The starting design is an 85-residue helical minibinder aimed at a thioredoxin-dependent peroxiredoxin from Alphaproteobacteria. How it sits is uncertain, since it cannot be placed reliably on the target. Every structure and binding effect described here is computed, not measured.

Target: MRLKIGDAITDMIIPDQDGQGVALSSLPGVHGAVIYFYPKDNTPGCTQEAKDFQCLVADFAQIGVNIVGVSRDAATAHVKFRTSQGLTFTLLSDQNGQLCEQFGVLREKTNFGKTAVGIVRSTFVVDTGGVVRKIYDDVRVKGHAEAVLADCRTLFAE

Starting binder: MSPLEIFARLYRQYGDKIYLYYFFQYYFFLKRQGIRLSPRDQAIVDRQVRIVQAGGPDMIDYLDPNSDSIEELDRVLRRYRRRNR

Each design is made from, and compared with, the best so far, called the reference. All mutations are in the binder.

## Design 1: positions 49 and 63

We change valine 49 to proline in helix 3 and leucine 63 to methionine in a loop. Neither has reliable contacts. When you put these into the binder, predicted affinity falls. The placement stays uncertain, though proline may disturb the helix because it lacks a backbone amide hydrogen.

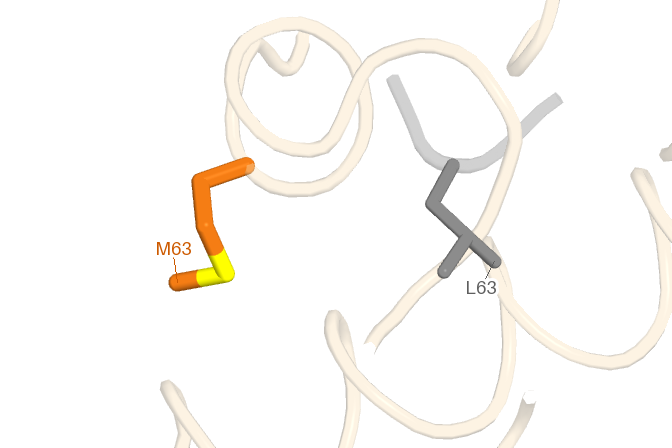
Leucine 63 to methionine, with the old binder overlaid on the new pose: old side chains are gray, new ones orange and target residues blue, though none is near enough here. Only one of the repeated predictions is pictured each time, with dashes for its possible hydrogen bonds; some don't hold up in repeat predictions, and the text doesn't count them.

## Design 2: positions 67 and 69

Two loop residues without known partners change, serine 67 to asparagine and serine 69 to asparagine. The pair leaves predicted binding about the same. No dependable pose emerges, and the start remains the reference.

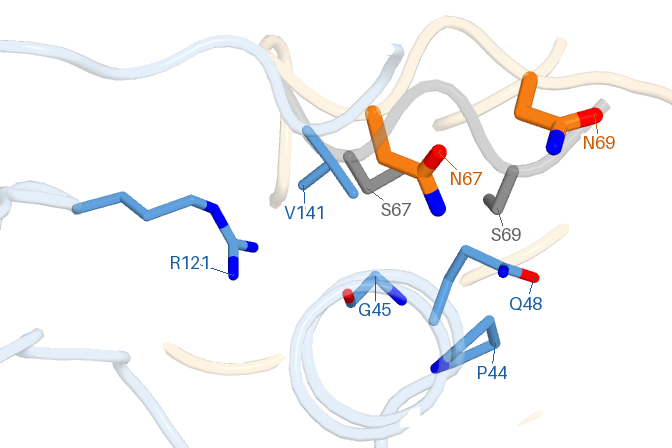
Serines 67 and 69 to asparagine, with target Pro44, Gly45, Gln48, Arg121 and Val141.

## Design 3: positions 52 and 69

Next come valine 52 to leucine in helix 3 and serine 69 to glycine, again without established contacts. With these introduced, predicted affinity rises, and this design becomes the reference.

The binder now has a defined pose, with Leu52 against target Phe112 and Lys114, while Gly69 makes no lasting contact. Longer reach at 52 or greater loop freedom at 69 could help, but the two are not separated.

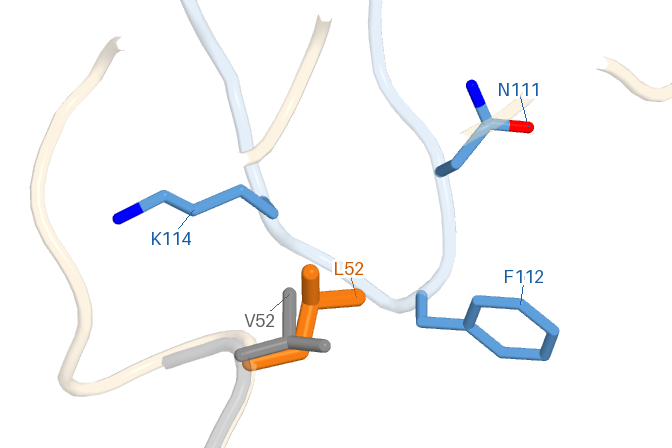
Valine 52 to leucine, with target Asn111, Phe112 and Lys114.

## Design 4: positions 49 and 70

We change valine 49 to isoleucine and isoleucine 70 to aspartate. Val49 rests on target Phe112, while Ile70, in a loop, has no consistent target partner. Here is the call: predicted binding is down.

Ile49 still meets Phe112 and Asp70 finds no partner, but binder Leu52 and Gly56 lose contact with target Lys114. Either mutation may have shifted the fit.

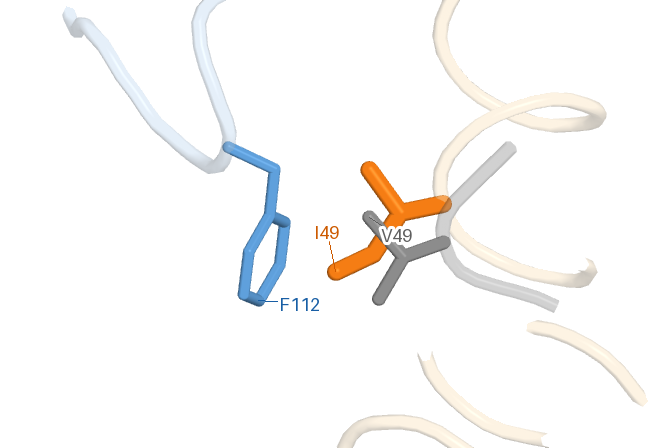
Valine 49 to isoleucine, with target Phe112.

## Design 5: positions 63 and 66

The mutations are leucine 63 to arginine and asparagine 66 to alanine. Leu63 lies against target Asn111. Asn66, also in a loop, hydrogen-bonds to target Asp138, Val139 and Val141 and touches Arg140. The prediction classes this mutant as strongly affinity-reducing.

The binder can no longer be placed reliably. Alanine cannot make side-chain hydrogen bonds, and arginine brings length and charge to a leucine site, so either could be responsible.

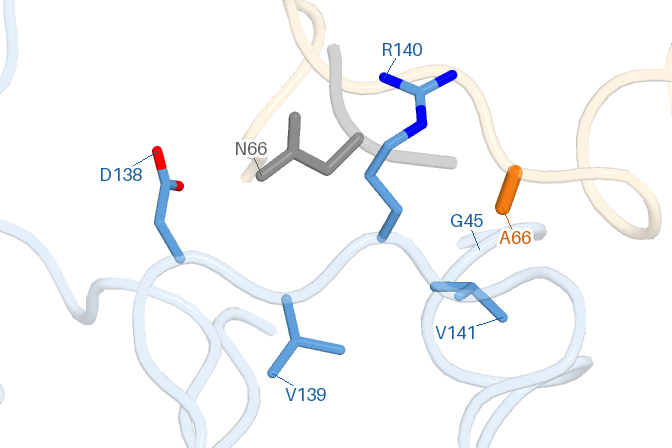
Asparagine 66 to alanine, overlaid on the earlier pose, with target Gly45 and Asp138 through Val141.

## Design 6: positions 18 and 72

Take isoleucine 18 to leucine in helix 2 and glutamate 72 to methionine in helix 5. Ile18 grazes target Asn42, Thr43 and Pro44, and Glu72 leans on that proline. Where these changes are made, predicted affinity slips. Leu18 settles against target Thr43 and Met72 keeps the proline contact, so the contacts do not explain the loss.

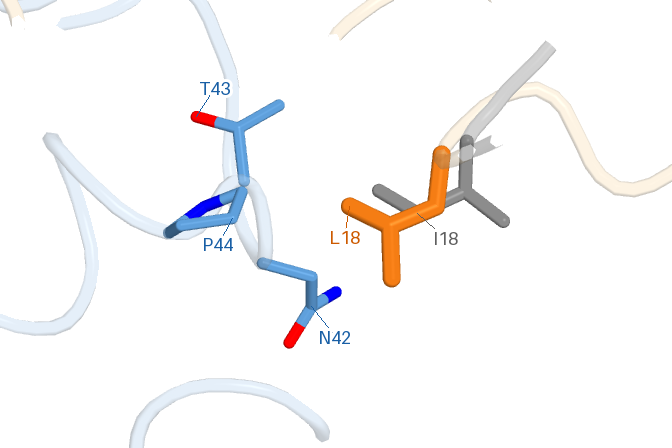
Isoleucine 18 to leucine, with target Asn42, Thr43 and Pro44.

## Design 7: positions 21 and 22

In helix 2 we change tyrosine 21 to tryptophan and tyrosine 22 to leucine. Both tyrosines touch target Pro44, and Tyr21 also meets target Thr43 and hydrogen-bonds to the Gly45 backbone. When you put in this pair, predicted affinity falls. The pose becomes uncertain, perhaps because reshaping both neighbors spoils the fit around the proline.

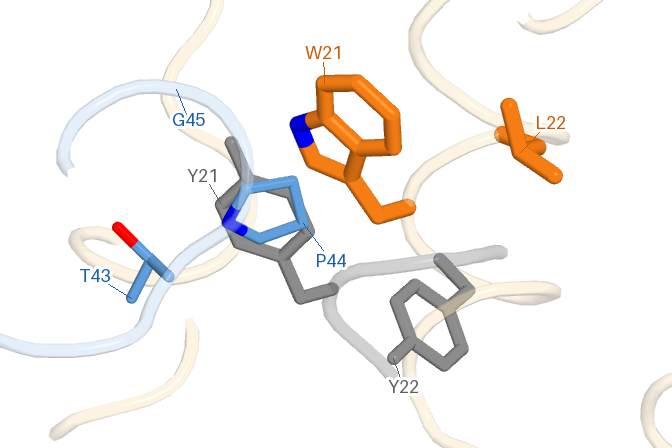
Tyrosine 21 to tryptophan and tyrosine 22 to leucine, with target Thr43, Pro44 and Gly45.

## Design 8: position 24

A single mutation, phenylalanine 24 to tyrosine, alters a helix 2 ring that meets target Phe112. It weakens predicted binding. Tyr24 keeps the contact, so the cost may lie in the added hydroxyl, which is unfavorable to bury without a hydrogen-bond partner.

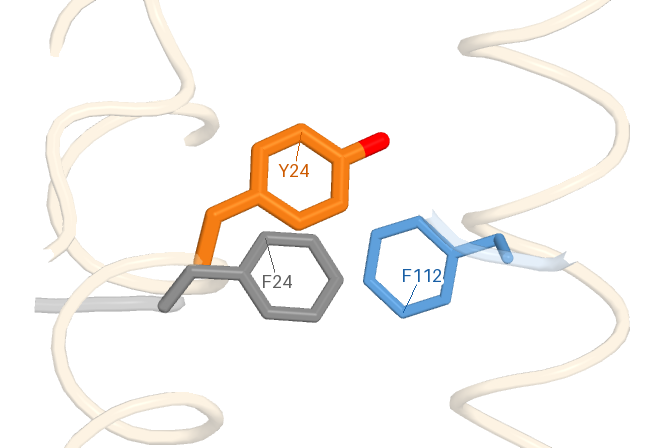
Phenylalanine 24 to tyrosine, with target Phe112.

## Design 9: position 52

Now consider leucine 52 to glutamine, where the leucine lies against target Phe112 and Lys114. With glutamine introduced, predicted affinity drops sharply. No reliable pose remains. Leucine's fit probably matters in this setting, although one substitution cannot tell us whether polarity itself is the cause.

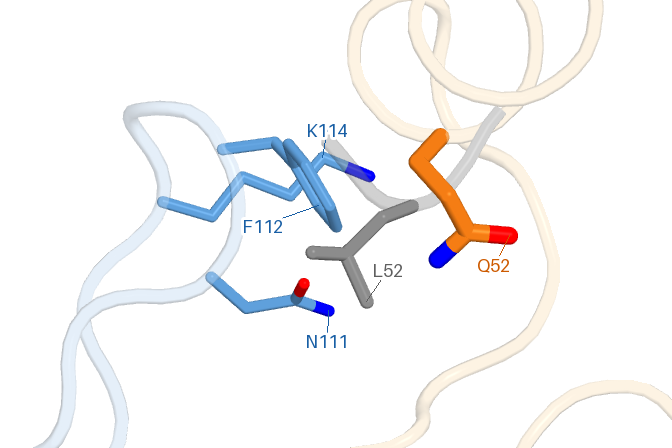
Leucine 52 to glutamine, with target Asn111, Phe112 and Lys114.

## Design 10: position 60

We change isoleucine 60 to phenylalanine in helix 4, where it nestles among target Lys109, Lys114 and Ala116. The call is that predicted binding goes down.

Phe60 trades target Lys109 for Asn111. Some contacts appear elsewhere, but target Lys114 loses its contact with binder Leu52 and its hydrogen bonds to the Gly55 and Gly56 backbone. The larger ring may displace this stretch of the binder.

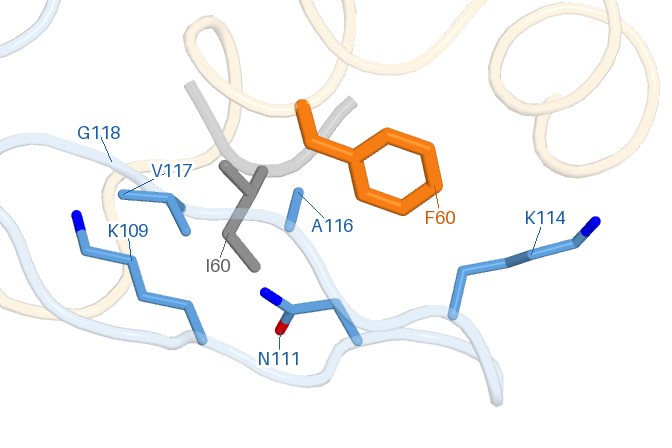
Isoleucine 60 to phenylalanine, with target Lys109, Asn111, Lys114 and Ala116.

## Design 11: positions 52 and 68

This design returns leucine 52 to valine and changes aspartate 68 to lysine. Leu52 touches target Phe112 and Lys114, while Asp68, in a loop, forms a salt bridge with target Arg140 and touches Lys142. The mutant is predicted to be affinity-reducing.

Neither new residue holds a target contact, although binder Asp58 gains a salt bridge to target Lys40. Valine may be too short, and lysine is probably repelled by the positive patch.

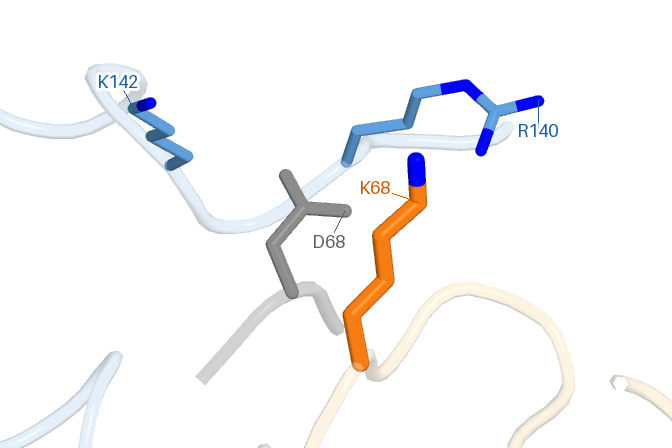
Aspartate 68 to lysine, with target Arg140 and Lys142.

## Design 12: positions 21 and 52

We change tyrosine 21 to valine and leucine 52 to glutamate. The tyrosine contacts target Thr43, Pro44 and Gly45, and the leucine target Phe112 and Lys114. Where both are made, predicted affinity is roughly preserved, and the reference stays.

Val21 touches target Pro44, while Glu52 lies against target Phe112 and hydrogen-bonds through its backbone to Lys114. Binder Tyr27 and Phe28 leave Phe112, but binder Gln53 and Asp61 gain contacts, which may compensate. Position 52 can therefore be polar, at least in this combination.

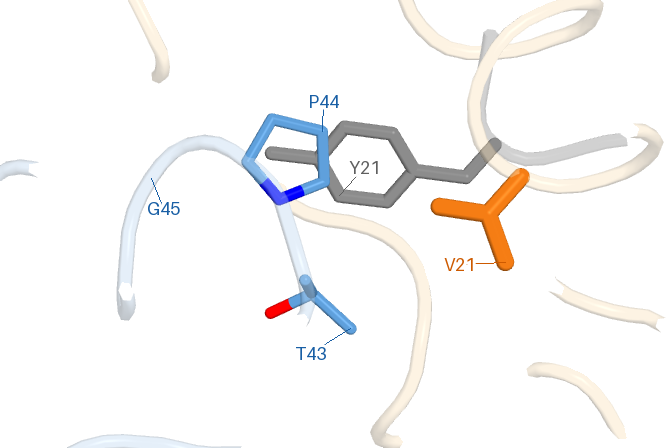
Tyrosine 21 to valine, with target Thr43, Pro44 and Gly45.

## Design 13: positions 24 and 60

The mutations are phenylalanine 24 to tryptophan, facing target Phe112, and isoleucine 60 to threonine, facing target Lys109, Lys114 and Ala116. Together they weaken predicted binding. The placement becomes unreliable. Tryptophan may crowd its site, or threonine may offer too little nonpolar surface.

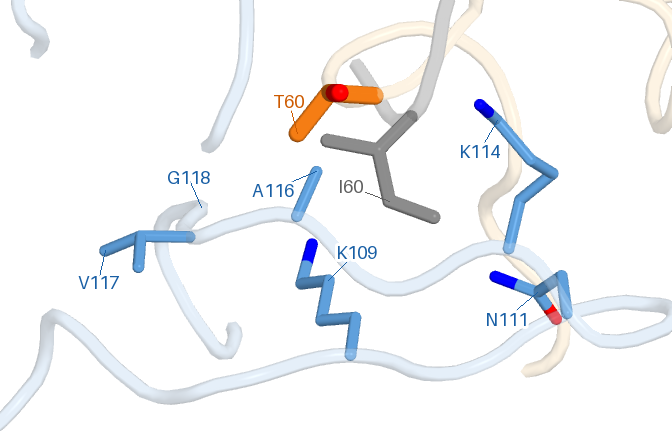
Isoleucine 60 to threonine, with target Lys109, Asn111, Lys114 and Ala116.

## Design 14: positions 61 and 62

In helix 4 we change aspartate 61 to alanine and tyrosine 62 to histidine. Both touch target Lys40, and the tyrosine also reaches Thr43. With these introduced, predicted affinity rises, giving a new reference.

The Ala61 backbone hydrogen-bonds to target Lys109, and His62 stays against Lys40. Binder Ile18, Gln25 and Gln53 gain contacts with target Asn42, Pro44 and Lys114 respectively, while binder Tyr21 and Leu52 lose some. Smaller side chains may let the binder settle differently, though neither mutation can be credited alone.

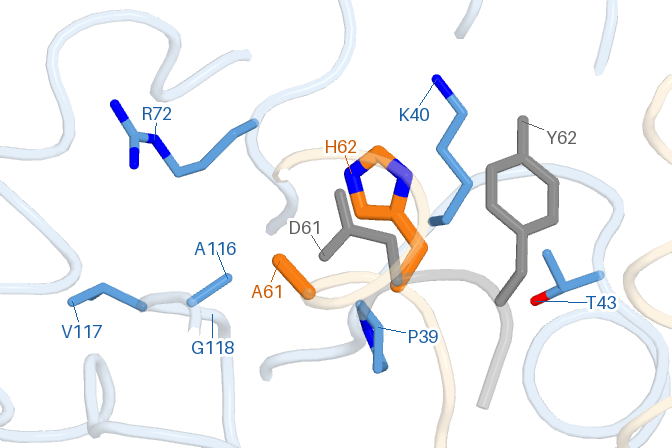
Aspartate 61 to alanine and tyrosine 62 to histidine, with target Pro39, Lys40, Thr43 and Ala116 through Gly118.

## Design 15: position 67

We change serine 67 to tyrosine. The serine only brushes target Gly45, Arg121 and Val141. Here is the call: predicted binding is up, and this becomes the reference.

Tyr67 lies against target Pro44, Gly45, Gln48 and Val141. Its broad ring probably fills space that serine leaves open, outweighing a lost hydrogen bond from the binder's Leu63 backbone to target Lys109.

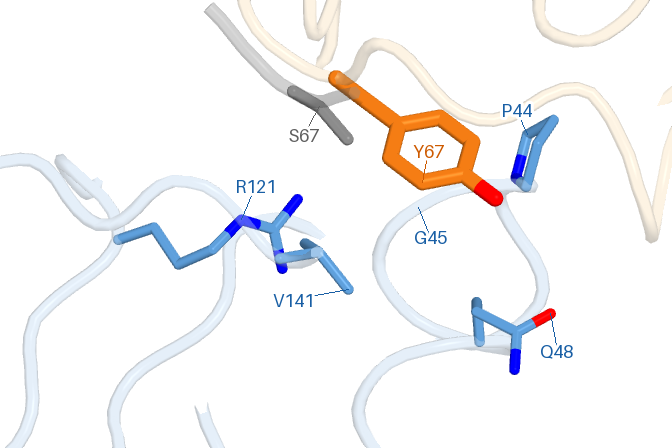
Serine 67 to tyrosine, with target Pro44, Gly45, Gln48, Arg121 and Val141.

## Design 16: positions 71 and 72

In helix 5 we change glutamate 71 to serine and glutamate 72 to glutamine. Glu71 skims target Gln48, while Glu72 touches target Pro44 and Thr47 and forms a salt bridge with Lys51. The mutant is predicted to be about affinity-neutral and is not kept.

Ser71 remains marginal, and Gln72 retains only target Thr47. The salt bridge may contribute little, as is common for charge pairs exposed to water.

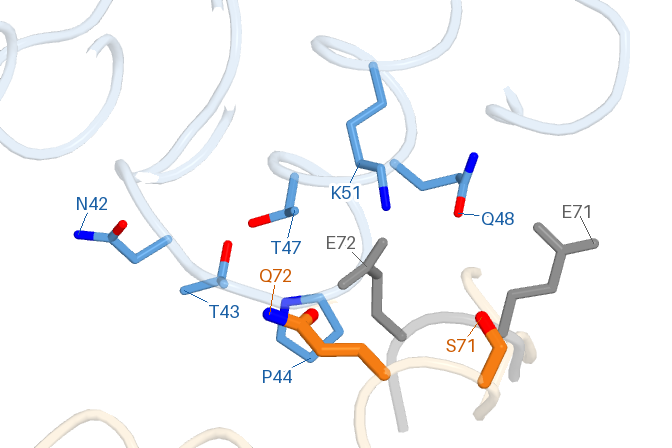
Glutamate 71 to serine and glutamate 72 to glutamine, with target Pro44, Thr47, Gln48 and Lys51.

## What the target asks of a binder

Design 15 is the best overall, with a confidently modelled interface and far better predicted binding than the start. It carries forward Leu52, Ala61, His62, Tyr67 and Gly69.

Final binder: MSPLEIFARLYRQYGDKIYLYYFFQYYFFLKRQGIRLSPRDQAIVDRQVRILQAGGPDMIAHLDPNYDGIEELDRVLRRYRRRNR

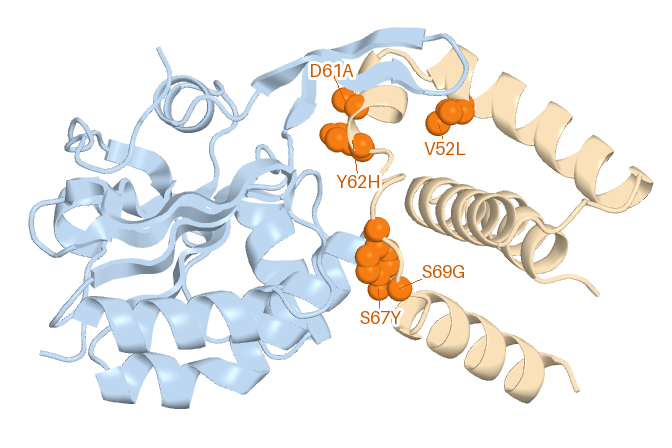
The final complex, with the target pale blue, the binder pale orange and side chains that differ from the start as orange spheres.

The predictions favor a largely nonpolar cluster around target Phe112, supplied by binder Phe24, Tyr27, Phe28, Val49, Leu52 and Leu63. Single mutations favor phenylalanine over tyrosine at 24 and leucine over glutamine at 52, although Glu52 is tolerated alongside Val21. Beside target Lys114 and Ala116, binder position 60 does better with isoleucine than with bulkier phenylalanine.

A second patch, around target Thr43 and Pro44, is covered by binder Ile18, Tyr21, Tyr22, Gln25, Tyr67, Glu72 and Leu73. Here the predictions favor tyrosine's ring at 67, the only gain traced to a single mutation. They also favor the smaller alanine and histidine pair at 61 and 62.

Polar contacts complete the modelled interface: binder Gln53 and the backbone at 60 and 61 form hydrogen bonds, and binder Asp64 pairs with target Arg121. The negative charges at 71 and 72 appear dispensable. More tentatively, since each came with another mutation, the predictions favor keeping Asn66 and avoiding proline at 49, tryptophan at 21 or 24, threonine at 60, and positive charge at 63 or 68.